Researcher: What surface does the binder cover on this DUF2690 domain-containing protein?

The target: MKRTLLALTASAAVALATTAGPAAASNPVDVTKESCFSNQTLRAGCVSLKWDASDRNVRAIGLAWSKGDPKVGAVTELTLQRRTCGGSWSTVSYDADPDGYAVLDTVGSPAYSAGLTGRQWRAKAVVSWKVSGYPSTRGSSVRTTPVFGSC

The starting minibinder: MEKEVKEGNQTIKITKKKKKIKIELKYKDPKGKILSFKISIPKNLPKKLRLKSFDEQMELVGKYAFPDSPSKTKKQFKKIVKLAKKVLKKLD

Folding the sequences together gives this model.
Amino acid sequence: MKRTLLALTASAAVALATTAGPAAASNPVDVTKESCFSNQTLRAGCVSLKWDASDRNVRAIGLAWSKGDPKVGAVTELTLQRRTCGGSWSTVSYDADPDGYAVLDTVGSPAYSAGLTGRQWRAKAVVSWKVSGYPSTRGSSVRTTPVFGSC
Amino acid sequence: MEKEVKEGNQTIKITKKKKKIKIELKYKDPKGKILSFKISIPKNLPKKLRLKSFDEQMELVGKYAFPDSPSKTKKQFKKIVKLAKKVLKKLD
Repeated sequence: MKRTLLALTASAAVALATTAGPAAASNPVDVTKESCFSNQTLRAGCVSLKWDASDRNVRAIGLAWSKGDPKVGAVTELTLQRRTCGGSWSTVSYDADPDGYAVLDTVGSPAYSAGLTGRQWRAKAVVSWKVSGYPSTRGSSVRTTPVFGSC
Repeated sequence: MEKEVKEGNQTIKITKKKKKIKIELKYKDPKGKILSFKISIPKNLPKKLRLKSFDEQMELVGKYAFPDSPSKTKKQFKKIVKLAKKVLKKLD
């Protein structure tokens, strides 16, 4: 049983009921935005954006987990994007690793200072897969997180 | 720069690249099957943030890679993560 999960669930419900907008340094909660998929080769392919209330930083994480050797996956690209509200998305961080294939591959971006309002953020990953020894089995999918940050 | 650490039937290799630190874990089970894990962490961070990034990546792995895994598999994963983190602490 994970106690951190229970505490976050209870705290989020109470916070939504009581604090619509004070500017004070109230106790915001950690935020996770994620998008995941699975297929014949991958148990999971994911992109996650995490904002930690304690440091007020945002970061992107990608994951590829195969169904096991000889099936392999990679996070071949990981991108963190930001926009001013109403504006176009700009790339803040980019990583490419075309040779990251493994049973389990994970990639993290640098952390960036981010407030809860005024700007929006999202993470994007290209998650790729193949079966070693079967060259024609390659594929990839682009996954983008839901948007973090309010306007 | 490259460093390799062996513990039992596990090998951890850490490579410093230009923009990232790449950690490669290999485990060969008794049936000869190779389990490979690769972890890429941004290099140009203070040590505290680099370790935090590692912890968050391993949290995501645990959430999706081993959601109803047998307890033995979870214990093996936790041992690998602990060893990799010790090696990461020594890089500074």

Modeller: It covers a sheet's edge and adjoining face. The binder's fourth strand pairs with the target backbone from Val103 to Gly108, while its first helix lies over target Ile61, Leu63 and Trp65, beside several charged residues. All structures and outcomes here are computed and would need confirming by experiment.

Researcher: Round one makes Glu56Asp and Leu60Ser in that helix. Glu56 pairs with target Arg59, and Leu60 rests on target Ser48, Ile61 and Leu63. Is binding poorer, as my colleague thinks?

Modeller: No, predicted binding is comparable. Asp56 keeps the salt bridge, while Ser60 only grazes the surface, a loss with no evident cost. A tie leaves the incumbent, our best design so far, unchanged.

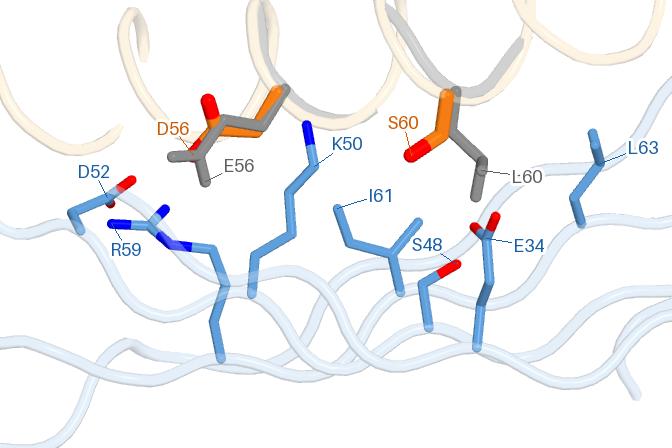
Glu56Asp and Leu60Ser by target Lys50, Arg59, Ile61 and Leu63, with old side chains gray, new ones orange and target residues blue. Here and below, any dashes link polar atoms that lie close in one sampled model; the text follows the consensus of the predictions, so the two can differ.

Researcher: Round two makes Leu45Pro, in a loop without lasting target contact, and Leu49Phe, where the helix brushes target Asp55. Say whether they raise binding.

Modeller: They don't; modelled binding is flat. Phe49 reaches target Ala111, but binder Glu59 loses its salt bridge to target Lys50, perhaps offsetting that.

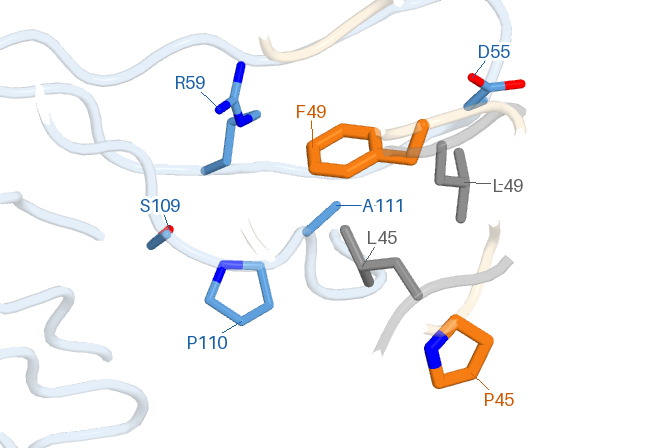
Leu49Phe and Leu45Pro with target Asp55, Pro110 and Ala111.

Researcher: Round three combines Glu56Asp with Lys38Glu. On the pairing strand, Lys38 hydrogen-bonds to the backbone of target Asp99 and Tyr101. True or false: this variant binds less tightly.

Modeller: False; predicted binding is roughly equal. Glu38 loses those bonds and sits near target Asp97 and Asp105, but the strand pairing survives, which may matter more.

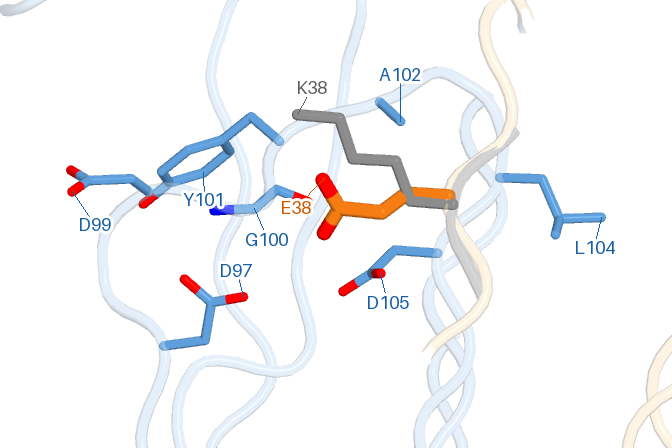
Lys38Glu with target Asp97, Asp99, Tyr101 and Asp105.

Researcher: Round four makes Ser53Asn and Tyr64His in the helix. Ser53 has no regular partner; Tyr64 hydrogen-bonds to target Glu34 and lies against Cys36 and Cys46. Do these give better affinity?

Modeller: Yes, better predicted affinity, and both join the incumbent. Asn53 reaches the backbone of target Ser109, while His64 keeps tyrosine's partners and adds target Leu63. The new hydrogen bond or the smaller ring's fit could help, but neither change is tested alone.

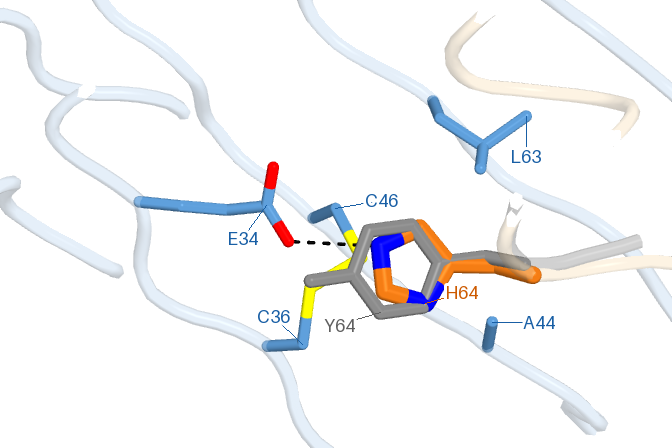
Tyr64His with target Glu34, Cys36, Cys46 and Leu63.

Researcher: Round five makes Gln57Arg and Met58Gln in the helix. Gln57 sits against target Ile61 and hydrogen-bonds to Thr106 and the Val107 backbone; Met58 grazes Thr106. Would this swap improve our hit?

Modeller: No, it is a predicted setback. Arg57 still bonds to Thr106 but not Val107, Gln58 makes no lasting contact, and binder Asn53 releases target Ser109. A longer, charged side chain may fit glutamine's site poorly.

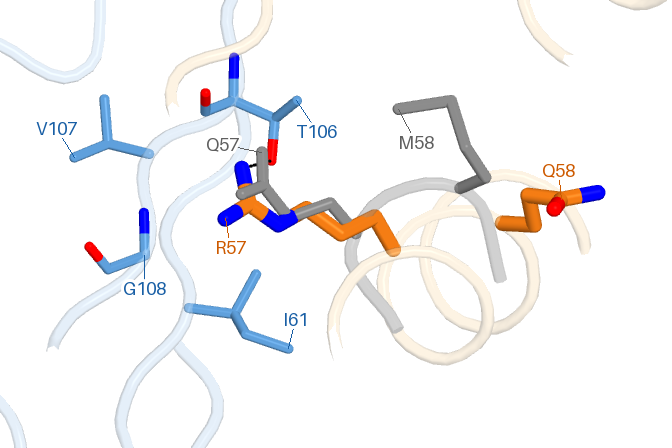
Gln57Arg and Met58Gln with target Ile61, Thr106 and Val107.

Researcher: Round six pairs Gln57Lys with Ser36Asp, where the strand bonds to the backbone of target Val103 and Leu104. My colleague expects poorer binding than the incumbent's. Do you agree?

Modeller: Yes, predicted binding is far poorer. Lys57 loses glutamine's hydrogen bonds, and Asn53 again releases target Ser109. Asp36 keeps the strand pairing but lacks serine's side-chain bond to Val103. These losses plausibly add up, though their shares are unknown.

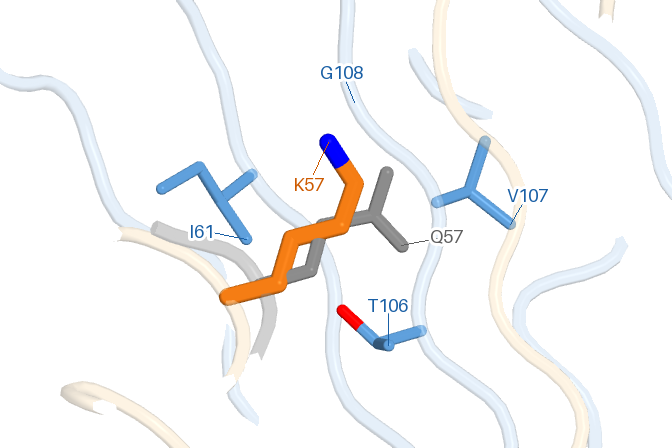
Gln57Lys with target Ile61, Thr106 and Val107.

Researcher: Round seven makes Glu56Val, replacing a partner of target Arg59, and Phe77Leu, where the second helix skims target Leu104. Say whether they raise binding.

Modeller: They don't; computed binding is level. Val56 lies against target Lys50, Arg59 and Ile61, and Leu77 meets target Trp65. Packing may make up for the missing salt bridge.

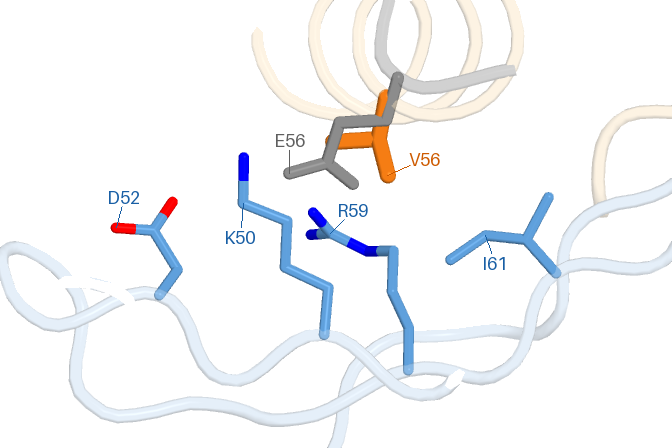
Glu56Val with target Lys50, Arg59 and Ile61.

Researcher: Round eight makes Ser40Tyr and Asn53Tyr. Ser40 pairs with the backbone of target Thr106 and Gly108; Asn53 bonds to target Ser109. True or false: binding loosens.

Modeller: False; it is expected to stay similar. Tyr40 keeps the pairing and hydrogen-bonds to target Asp97, which loses its salt bridge with binder Lys22. Tyr53 trades Ser109 for packing against target Arg59. The exchanges may cancel.

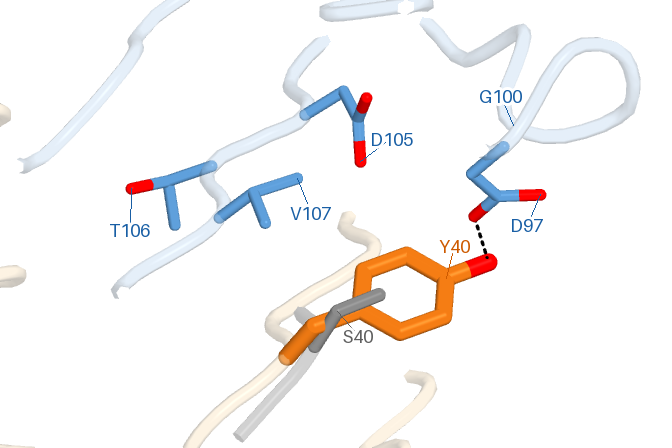
Ser40Tyr with target Asp97, Thr106 and Val107.

Researcher: Round nine makes Phe37Met and Lys52Arg. From the strand, Phe37 touches target Trp65 and Leu104; from the helix, Lys52 bridges to target Asp52 and Asp55, near Arg59. Is affinity better?

Modeller: No, predicted affinity is about equal. Met37 retains Leu104 and Arg52 keeps the same charged neighbours, so the chemistry is probably too similar to matter.

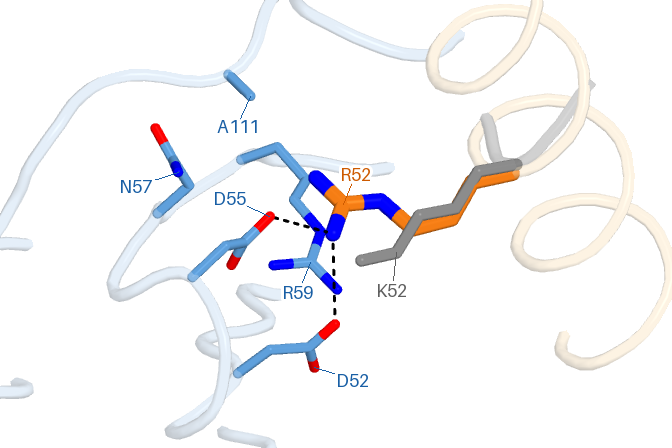
Lys52Arg with target Asp52, Asp55 and Arg59.

Researcher: Round ten makes Ile39Thr, where the strand grazes target Thr106, and Glu56Tyr, beside target Lys50, Asp52 and Arg59. Would this improve our hit?

Modeller: No, the prediction is a sideways move. Thr39 hydrogen-bonds to Thr106, and Tyr56 to target Asp30 and Asp52. These bonds may merely repay the lost salt bridge and displaced water.

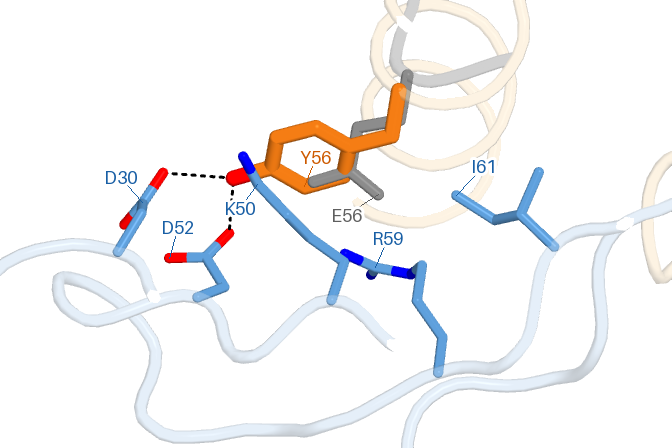
Glu56Tyr with target Asp30, Lys50, Asp52 and Arg59.

Researcher: Round eleven makes Lys20His and Ile34Asn. Lys20, on the third strand, bridges to target Asp95 and Asp97; Ile34, on the fourth, brushes target Asp69 and Val103. My colleague suspects weaker binding. Is that so?

Modeller: No, modelled binding is comparable. His20 touches Asp95 and bonds to the backbone of target Gly108, while Asn34 settles against Asp69. Those salt bridges appear replaceable.

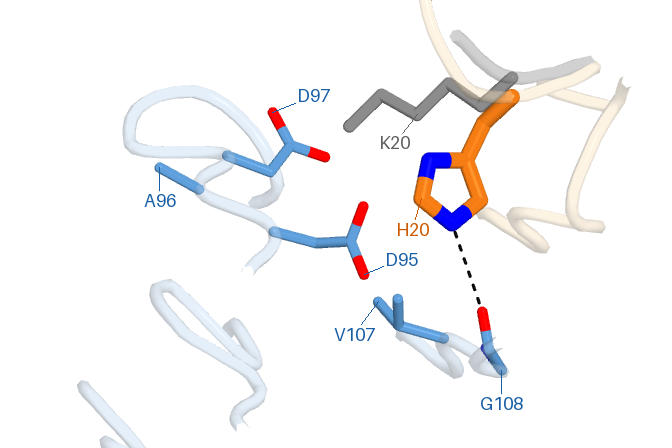
Lys20His with target Asp95, Asp97 and Gly108.

Researcher: Round twelve makes Leu35Trp and Phe37Tyr on the pairing strand. Leu35 touches target Val103, and Phe37 target Trp65 and Leu104. Say whether binding rises.

Modeller: It doesn't; the prediction is flat. Trp35 adds Leu104, while Tyr37 leaves Trp65 and hydrogen-bonds to target Thr106. Extra bulk seems tolerated without reward.

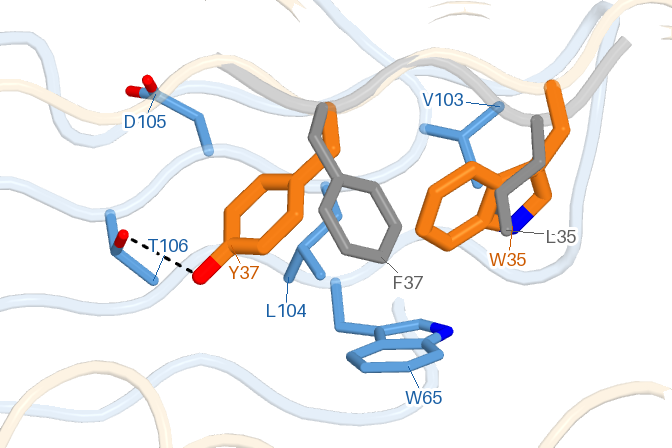
Phe37Tyr and Leu35Trp with target Trp65, Val103, Leu104 and Thr106.

Researcher: Round thirteen makes Glu56Gln, removing the charge facing target Arg59, and Ala65Gly, where the helix meets target Trp65. True or false: this binds less tightly.

Modeller: False; computed binding is roughly equal. Gln56 hydrogen-bonds to target Asp52 and Arg59, perhaps substituting for the salt bridge. Gly65 only skims Trp65, so alanine's contact may be worth little.

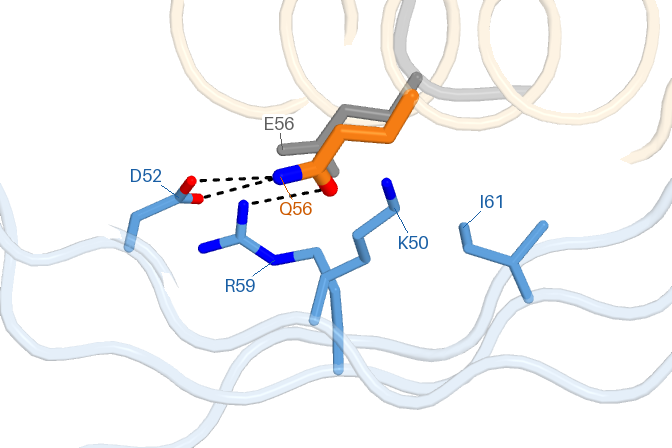
Glu56Gln with target Lys50, Asp52 and Arg59.

Researcher: Round fourteen makes Lys52Glu and Ala65Val. Lys52 bridges to target Asp52 and Asp55, and Ala65 touches target Trp65. Do they give better affinity than the incumbent has?

Modeller: Yes, predicted affinity is better, and both are carried forward. Val65 spans target Trp65 and Leu104, plausibly filling that hydrophobic patch better. Glu52 gives up its salt bridges and sits near Asp55, but a positive charge beside target Arg59 disappears, and binder Glu56 gains a bridge to target Lys50. Either change could contribute.

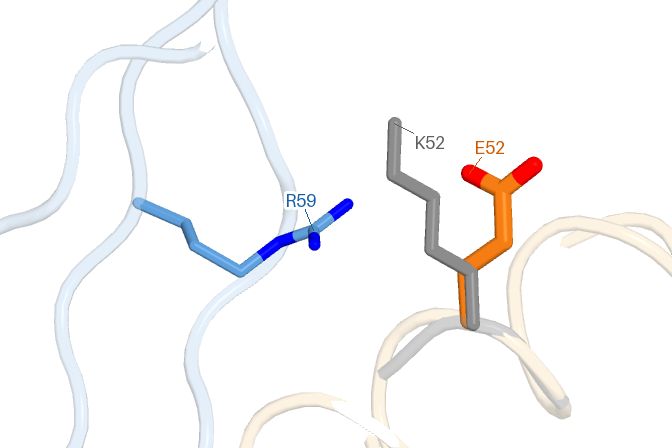
Lys52Glu with target Arg59, the old binder overlaid on the new pose.

Researcher: Round fifteen makes Glu56Asn and Val65Ala. Glu56 now bridges to target Lys50 and Arg59, while Val65 covers target Trp65 and Leu104. Would swapping improve our hit?

Modeller: No, it is a modelled setback. Asn56 hydrogen-bonds to Arg59 without either salt bridge, and Ala65 loses Leu104. That fits a benefit from valine, though the change at 56 may also cost something.

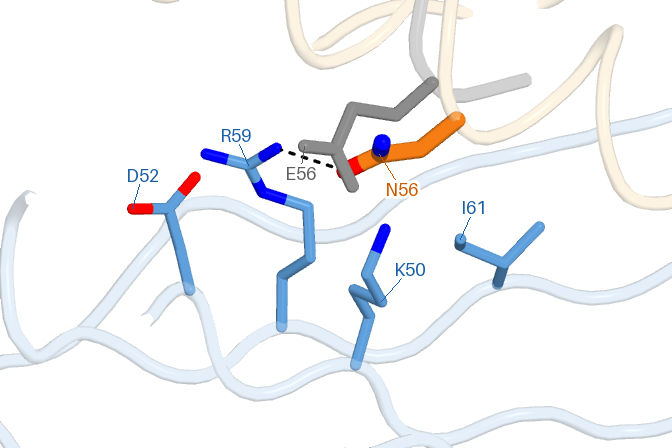
Glu56Asn with target Lys50, Arg59 and Ile61.

Researcher: Which design comes out best?

Modeller: The incumbent from round fourteen, carrying Lys52Glu, Ser53Asn, Tyr64His and Ala65Val. It is predicted to bind better than the start, with a confidently modelled interface.

Its sequence: MEKEVKEGNQTIKITKKKKKIKIELKYKDPKGKILSFKISIPKNLPKKLRLENFDEQMELVGKHVFPDSPSKTKKQFKKIVKLAKKVLKKLD

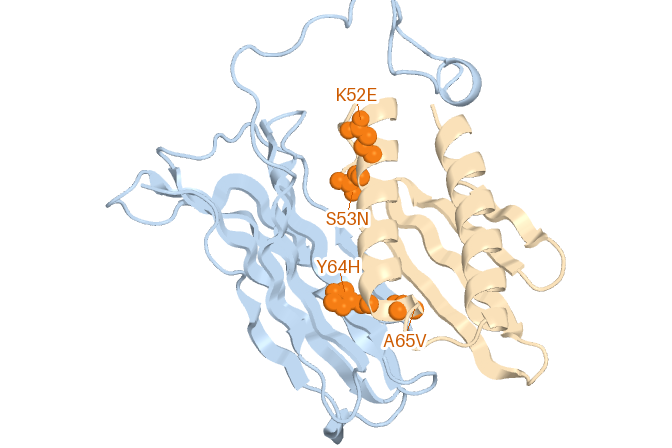
The final complex, with the target pale blue, the binder pale orange and side chains that differ from the start as orange spheres.

Researcher: What does this target want from a binder?

Modeller: The predictions favor a strand paired to the target's edge through the backbone of binder positions 36, 38 and 40. Side chains can vary at 38 and 40, while serine at 36 adds its own hydrogen bond. On the helix, they favor glutamine at 57 against target Thr106 and Val107, asparagine at 53 together with histidine at 64, and valine at 65 over target Trp65 and Leu104, together with glutamate at 52.

Binder position 56 accepts acidic, polar and hydrophobic residues, although asparagine fares worse when valine at 65 is also removed. Extra bulk or hydrogen bonds do not reliably improve predicted binding. The clearest thing to avoid is a long, positive side chain at binder position 57, especially lysine combined with aspartate at 36.